# Design review: a nanobody against a bacterial toxin

The site on this bacterial toxin posed a problem of mixed chemistry. Its largely helical surface set acidic side chains among aromatic and aliphatic ones, so a binder had to cover nonpolar patches without leaving nearby carboxylates deprived of water or hydrogen bonds.

Target sequence, possibly one domain of the toxin: MKEIELTPKAEEDLEAIWDYSFRQFGVVQADAYIGRIAAVFDVLAMHDIGTHRAELGEDICSLPVEQHMIYFVSSHSVVTIIRILSQSQDTARHEPWI

Starting nanobody (VHH): EVQLLESGGGLVQPGGSLRLSCAASGFTYSILLMSWVRQAPGKGPEWVSGILGMSGRTYYADSVKGRFTISRDNSKNTLYLQMNSLRAEDTAVYYCAREPNADGSQPPYYRGQGTLVTVSS

Modelled complex:
């Protein structure tokens, strides 16, 4: 199966999601939500799924999870998680990518 | 393979201080959150404090805010809990824990054997 790598920005995104979830719902819910996102990383390692997002860059794909969207690039051996943004931020004209 | 080893517990009088340590080893991935969890006799586990791996941002249960301080030394892969103004209700076995992980490891939490803190006159 492919390996999962997270960019520093994606790790920051996860931390922000945990922090927000903690403030709104407490530690149990925050941990559970991060766990559900992380479980999707395992699916991405095992299956070629997701939506091609050429407007965001060559080879960029996305996949929704809960209230967020995972943005990633998949190679033969590695899935690189680039960003994890709220679905309200997912537009072709939202922001320059990166 | 993953090992967490708590130390620093003991007997202390009310108002006293202790510093707990958790030596972590066997990790090959970034740890999103490290936590302290305590369990008093006959009660369920209670989350005490957490620290995020990237930012170092810290979080506390209301019952310990202002009295406990979590910190981390990434160069030593060690987690600390400074406990001040201890009260009898702080008596418990304290565990360090790794919160849910993306690396596919066993149970939702890793934790060590625990270290006993007794606050008593």
């Amino acid at each position: 199966m492919k390996e999962i790598e997270l960019t520093p920005k994606a790790e920051e995104d996860l931390e922000a999601i945990w922090d927000y979830s903690f403030r709104q719902f407490g530690v149990v819910q925050a941990d559970a939500y991060i766990g559900r996102i992380a479980a999707v990383f395992d699916v991405l390692a095992m299956h070629d799924i997701g939506t091609h997002r050429a407007e965001l860059g060559e080879d960029i794909c996305s996949l929704p999870v809960e209230q967020h969207m995972i943005y990633f690039v998949s190679s033969h051996s590695v899935v690189t998680i680039i960003r994890i943004l709220s679905q309200s931020q997912d537009t072709a004209r939202h922001e320059p990518w990166i | 393979e993953v090992q967490l080893l708590e130390s620093g517990g003991g007997l202390v009088q009310p108002g006293g201080s202790l510093r707990l340590s958790c030596a972590a080893s066997g990790f090959t991935y970034s740890i999103l959150l490290m936590s302290w969890v305590r369990q008093a006799p006959g009660k369920g586990p209670e989350w005490v404090s957490g620290i995020l791996g990237m930012s170092g941002r810290t979080y506390y249960a209301d019952s310990v805010k202002g009295r406990f301080t979590i910190s981390r030394d990434n160069s030593k892969n060690t987690l600390y809990l400074q406990m001040n103004s201890l009260r009898a209700e702080d008596t418990a076995v304290y565990y360090c824990a790794r919160e849910p992980n993306a690396d596919g490891s066993q149970p939702p939490y890793y934790r060590g054997q625990g270290t006993l803190v007794t606050v008593s006159s």

Every structure and binding outcome here came from prediction, and none was measured. Residues are numbered sequentially along each chain, not by an antibody scheme. Each round mutated the parent, meaning the best binder so far, in its binding loops (CDR1, CDR2 and CDR3).

## 1. L32R

Per the model, L32R probably impaired recognition of the target. Neither the starting design nor this CDR1 variant could be placed reliably on the toxin, so no contacts explained why arginine fared worse than leucine. The starting design remained the parent.

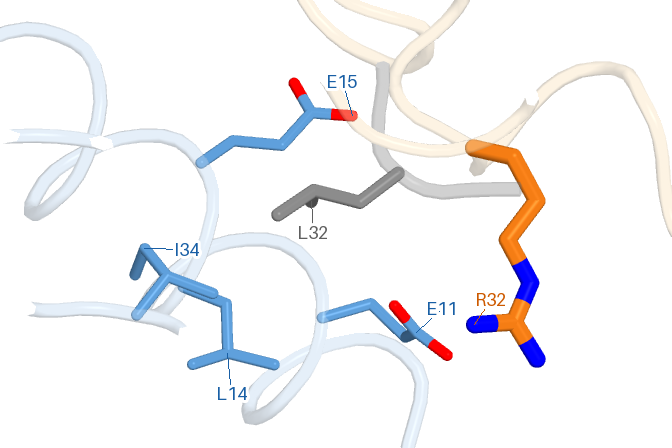
L32R is shown with the old side chain gray, the new one orange, and target E11, L14, E15 and I34 blue. Throughout, dashed lines are the polar contacts of just the one model drawn; only those that persist from model to model count as bonds in the text.

## 2. E99F

Under E99F, the predicted affinity moved upward. A credible pose emerged, with the new CDR3 phenylalanine resting against target D31, I34 and G35. The mutation plausibly removed repulsion from the target aspartate while supplying a ring to cover the isoleucine and the exposed helix surface at the glycine. E99F was carried forward.

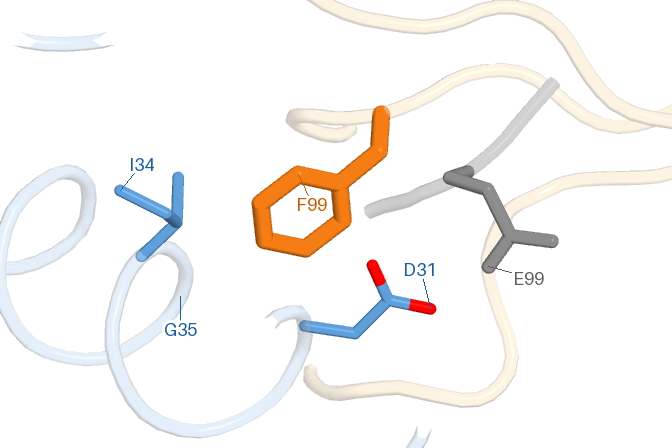
E99F is shown beside target D31, I34 and G35.

## 3. L33M and L52Q

Once L33M and L52Q were introduced, binding was expected to decrease relative to the parent. CDR1 position 33 still met target W18. In CDR2, L52 had touched target E15 and W18, whereas glutamine kept E15 and hydrogen-bonded to its backbone but lost the tryptophan. The pose shifted, separating binder L32 from target E15 and I34, and binder P100 from target A38. Lost packing may have outweighed the new bond, and the pair was dropped.

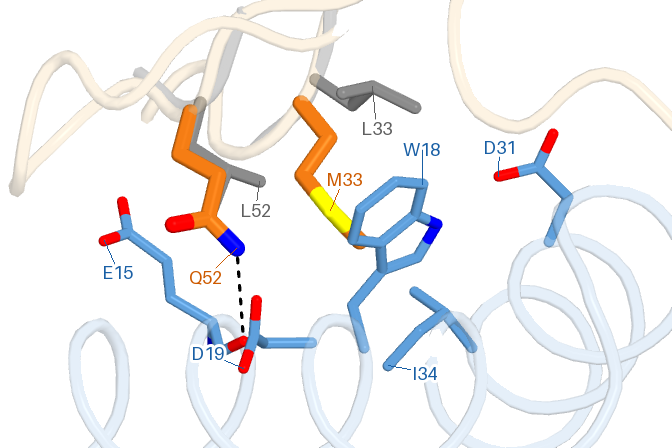
L33M and L52Q are shown with target E15, W18, D19, D31 and I34.

## 4. Q106L

According to the model, Q106L probably weakened recognition. This CDR3 glutamine had made no stable target contact, yet the leucine variant lacked a reliable pose. The contacts offered no explanation, and the parent stood.

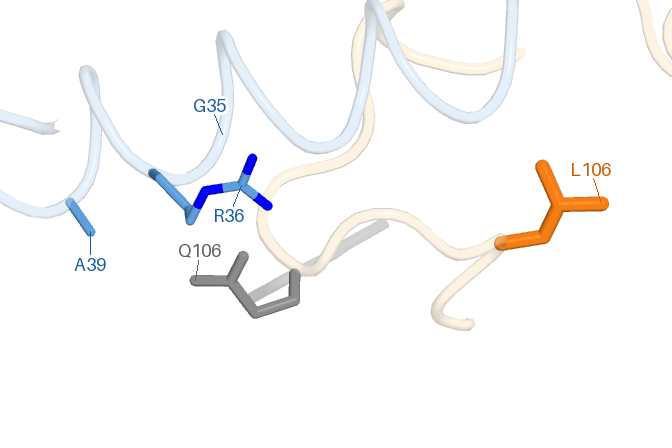
Q106L is overlaid on the parent's pose near target G35, R36 and A39.

## 5. L33Y

With L33Y, the computed affinity fell. Binder L33 had leaned on target W18, but the tyrosine variant could not be positioned with confidence. A rigid, bulkier ring may have fitted poorly beside the tryptophan. Leucine stayed.

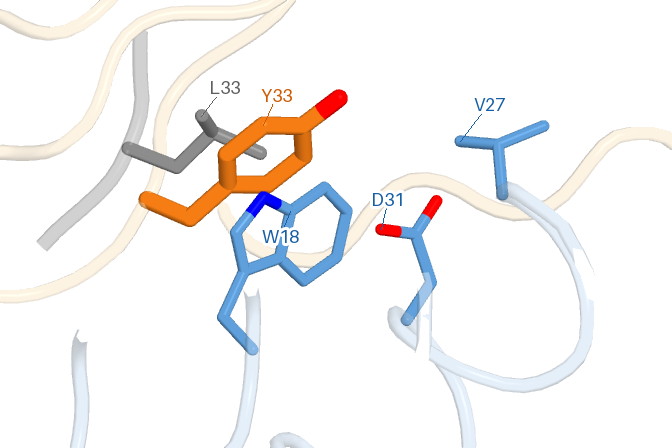
L33Y is shown with target W18, V27 and D31.

## 6. M54F, D103Y and Y109F

For M54F, D103Y and Y109F together, binding was expected to drop below the parent's. In CDR2, M54 had lain against target E11, E12 and E15, its backbone hydrogen-bonding to E15. In CDR3, D103 had no consistent partner and Y109 only grazed target D31. The variant had no dependable pose and was discarded, with no single mutation identifiable as the cause.

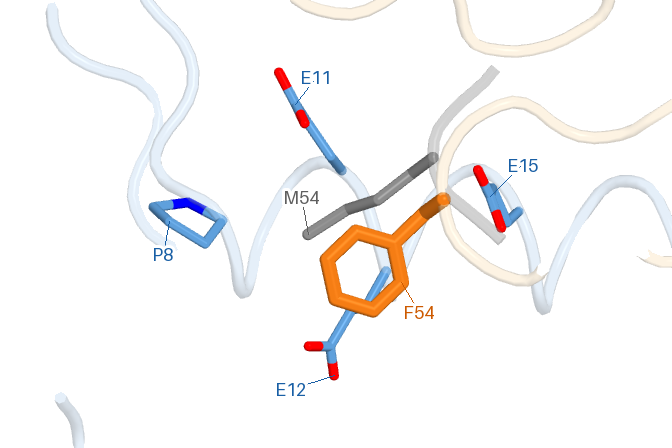
M54F is shown with target P8, E11, E12 and E15.

## 7. S30D, S55A and G104D

Per the model, S30D, S55A and G104D probably impaired recognition severely. Binder S30 had hydrogen-bonded to target E11, binder S55 had held target E15 through both backbone and side chain, and binder G104 had brushed target D42. No convincing pose survived. Placing aspartates near target carboxylates and deleting a bonding hydroxyl were both plausible costs. The parent was kept.

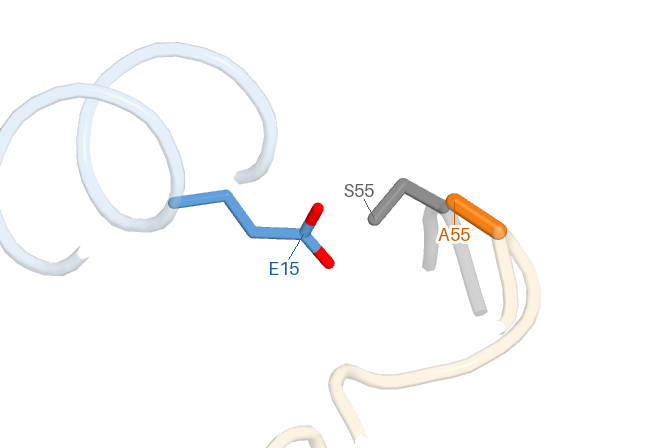
S55A is overlaid on the parent's pose beside target E15.

## 8. S55A, F99Y and Y109R

Under S55A, F99Y and Y109R, the predicted affinity moved sharply downward. The set removed the hydroxyl bonding to target E15, added one to the ring against target D31, I34 and G35, and introduced arginine near target D31. The pose became uncertain, suggesting that any charge attraction was insufficient to compensate. None was retained.

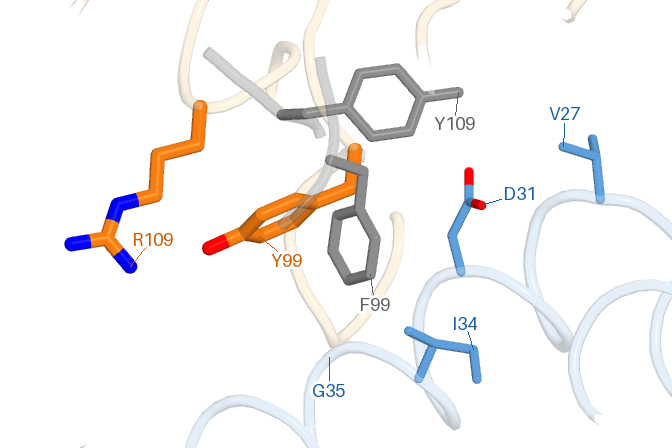
F99Y and Y109R are overlaid on the parent's pose with target V27, D31, I34 and G35.

## 9. Y109F

Once Y109F was tested alone, binding was expected to decrease. Binder Y109 had only skimmed target D31, yet removing its hydroxyl left no trustworthy pose. So faint a contact did not readily explain the loss. The parent was unchanged.

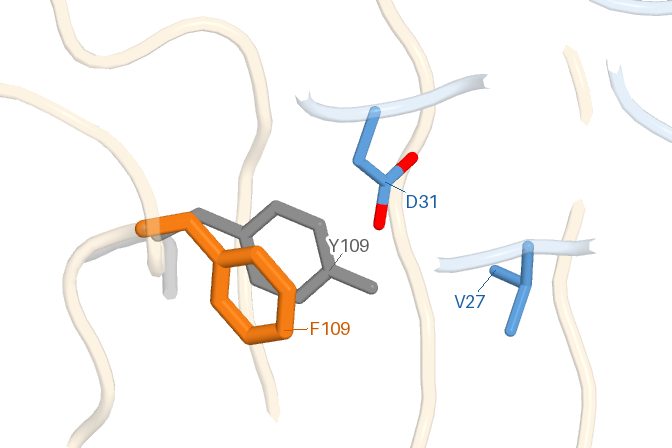
Y109F is shown near target V27 and D31.

## 10. F99D and Q106E

In the model, F99D with Q106E probably damaged recognition badly. Binder Q106 had no lasting contact, while F99 had covered target D31, I34 and G35. The variant could not be placed reliably and was rejected. This echoed the starting glutamate and suggested that an acid at binder position 99 suited that patch poorly, although Q106E may have contributed.

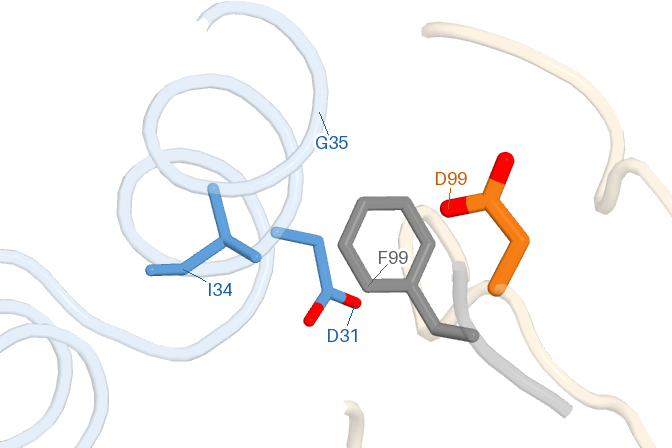
F99D is overlaid on the parent's pose against target D31, I34 and G35.

## 11. M54H and Y59T

With M54H and Y59T, the modelled affinity fell steeply. Both lay in CDR2, where M54 had spanned target E11, E12 and E15, and Y59 had nestled against target W18 and F22 while hydrogen-bonding to D19. Threonine was probably too short to do both jobs, though its effect was not isolated. No clear pose remained, and the parent stood.

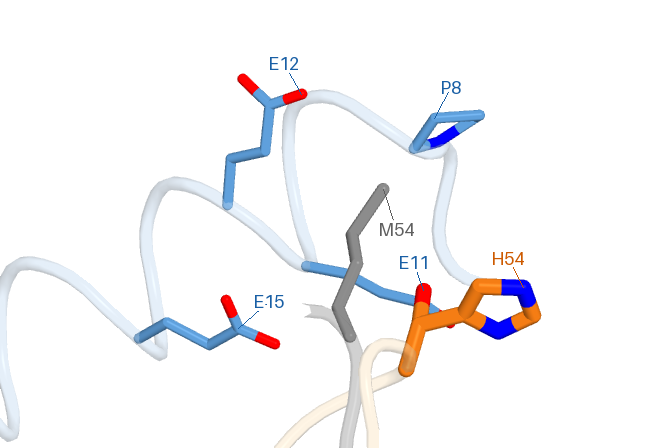
M54H is shown with target P8, E11, E12 and E15.

## 12. G53L, Y59K and Q106I

After G53L, Y59K and Q106I, binding was expected to fall far below the parent's. Binder G53 had just reached target E15, and Q106 had no regular partner, leaving Y59 with the most to lose. Lysine might have paired with target D19 but offered no ring for target W18 and F22. Without a reliable pose, that reading stayed tentative. The set was dropped.

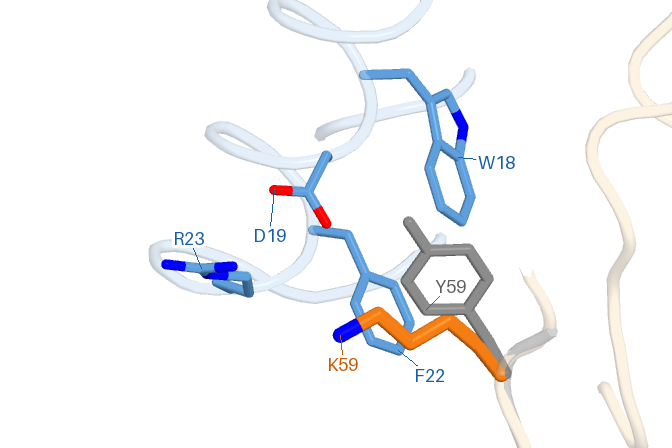
Y59K is overlaid on the parent's pose with target W18, D19, F22 and R23.

## 13. L52H and G53H

Per the model, L52H and G53H probably left recognition intact. Binder H52 preserved leucine's contacts with target E15 and W18, perhaps because its flat ring could cover similar surface. Binder H53 replaced a glancing contact with a hydrogen bond from its own backbone to target E15. With no clear gain, the parent was retained.

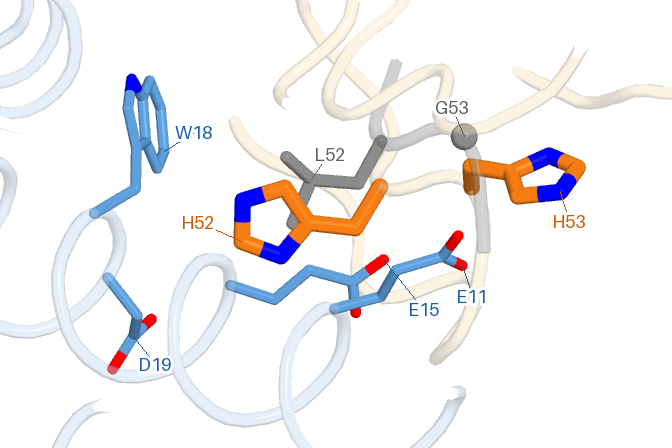
L52H and G53H are shown with target E11, E15, W18 and D19.

## 14. L33M, G53H and P100A

Under L33M, G53H and P100A, the predicted affinity rose. Binder M33 maintained contact with target W18, the H53 backbone bonded to target E15, and A100 gave up proline's contact with target A38. As the pose shifted, binder Y29 reached target I4 and binder L52 left target W18.

L33M and G53H had each appeared in a combination that brought no gain, and removing proline may have let CDR3 settle differently, but no mutation could be credited alone. All three were carried forward.

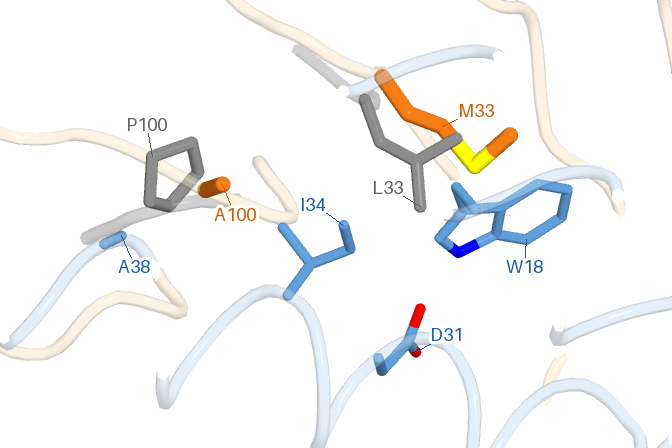
L33M and P100A are shown with target W18, D31, I34 and A38.

## 15. M33Y, S55T and F99W

Once M33Y, S55T and F99W were made, binding was expected to decrease greatly from the new parent. Binder M33 had contacted target W18, S55 had bonded to target E15, and F99 had rested on target I34. Each replacement added bulk at an occupied spot, so crowding could explain the lack of a settled pose. None was kept.

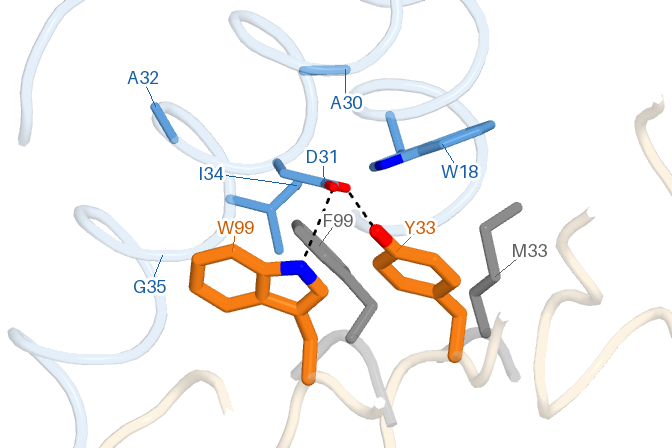
M33Y and F99W are shown with target W18, D31, I34 and G35.

## 16. Y29M, M33D and G104H

By the model's account, Y29M, M33D and G104H probably weakened recognition drastically. Binder Y29 had met target I4 and M33 had met target W18, while G104 had no persistent contact. Forcing aspartate against tryptophan was a plausible penalty, but the variant's uncertain placement and combined mutations left the cause open. The parent stayed.

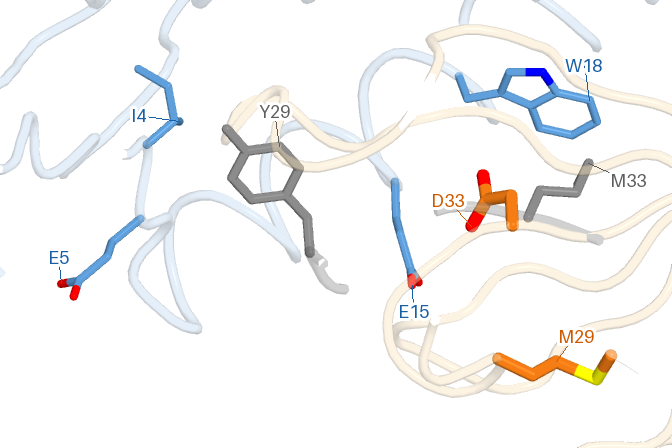
Y29M and M33D are overlaid on the parent's pose with target I4, E5, E15 and W18.

## 17. D103Y and Y109F

Under D103Y and Y109F, the predicted affinity moved strongly upward. Where binder D103 had lacked a stable partner, tyrosine lay against target G35 and A38 and hydrogen-bonded to the G35 backbone. Those small residues probably left room for a ring to approach the helix. Binder position 109 made no steady contact before or after. The pose shifted, bringing binder L52, Y59 and N101 against target W18, D19 and L14, respectively, while binder Y29 left target I4.

The contacts pointed toward D103Y, but it was never tested alone. The same pair had fared worse in round 6, alongside M54F and on an earlier parent, so context appeared to matter. Both mutations were carried forward.

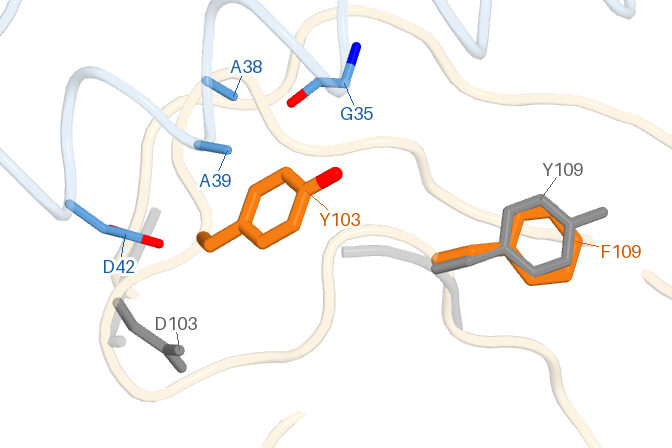
D103Y and Y109F are shown with target G35, A38, A39 and D42, the old binder laid onto the new pose.

## 18. N101H and G104E

With N101H and G104E in place, binding was expected to decline relative to the parent. Binder position 101 traded packing against target L14 for marginal contact with target I34 and A38. The backbone hydrogen bond from binder G104 to target D42 disappeared, possibly because glutamate repelled the aspartate or restricted the loop's shape. Neither was adopted.

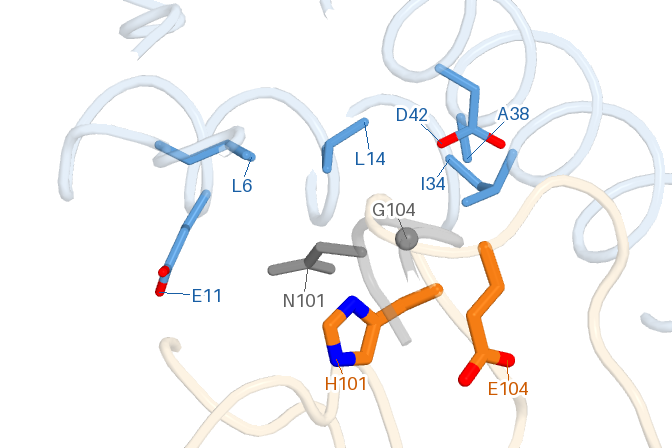
N101H and G104E are shown with target L14, I34, A38 and D42.

## The resulting design

The best design came from round 17 and carried L33M, G53H, E99F, P100A, D103Y and Y109F. It was predicted to bind far better than the start, with moderate confidence in its interface.

Final sequence: EVQLLESGGGLVQPGGSLRLSCAASGFTYSILMMSWVRQAPGKGPEWVSGILHMSGRTYYADSVKGRFTISRDNSKNTLYLQMNSLRAEDTAVYYCARFANAYGSQPPFYRGQGTLVTVSS

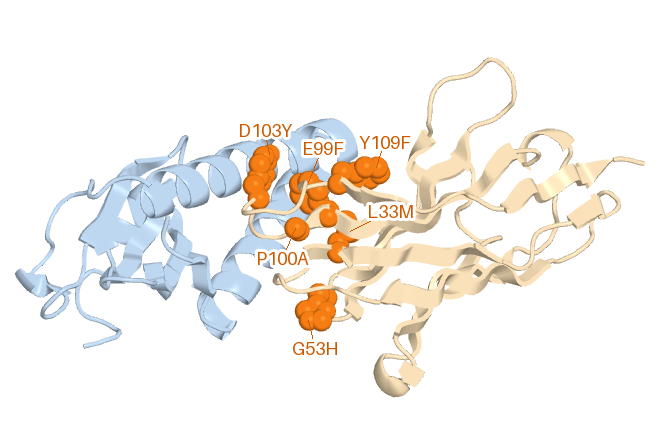
The whole complex is shown with the target pale blue, the binder pale orange, and side chains that differ from the start as orange spheres.

## What this target wanted from a binder

The predictions favored nonpolar cover for the target's aromatic patch. Binder L32, M33 and L52 surrounded target W18, and framework W47 met target F22 and V27. Binder Y59 combined a ring against target W18 and F22 with a hydrogen bond to D19. Position 33 accommodated leucine or methionine, while position 52 tolerated histidine alongside G53H.

Around target E15, the favored arrangement used neutral hydrogen-bonding groups: the backbones of binder H53, M54 and S55, plus the serine hydroxyl. In CDR3, it placed aromatic rings against the helix, with F99 on target D31 and I34 and Y103 on target G35 and A38. Binder N101 and G104 extended that surface to target L14 and D42.

The predictions disfavored arginine at binder position 32, tyrosine at 33, leucine at 106 and an acid at 99. Combined mutations also argued, less directly, against replacing binder M54, S55 or Y59, enlarging F99, or putting acids at 30, 33 and 104, where they would face the target's carboxylates or its tryptophan.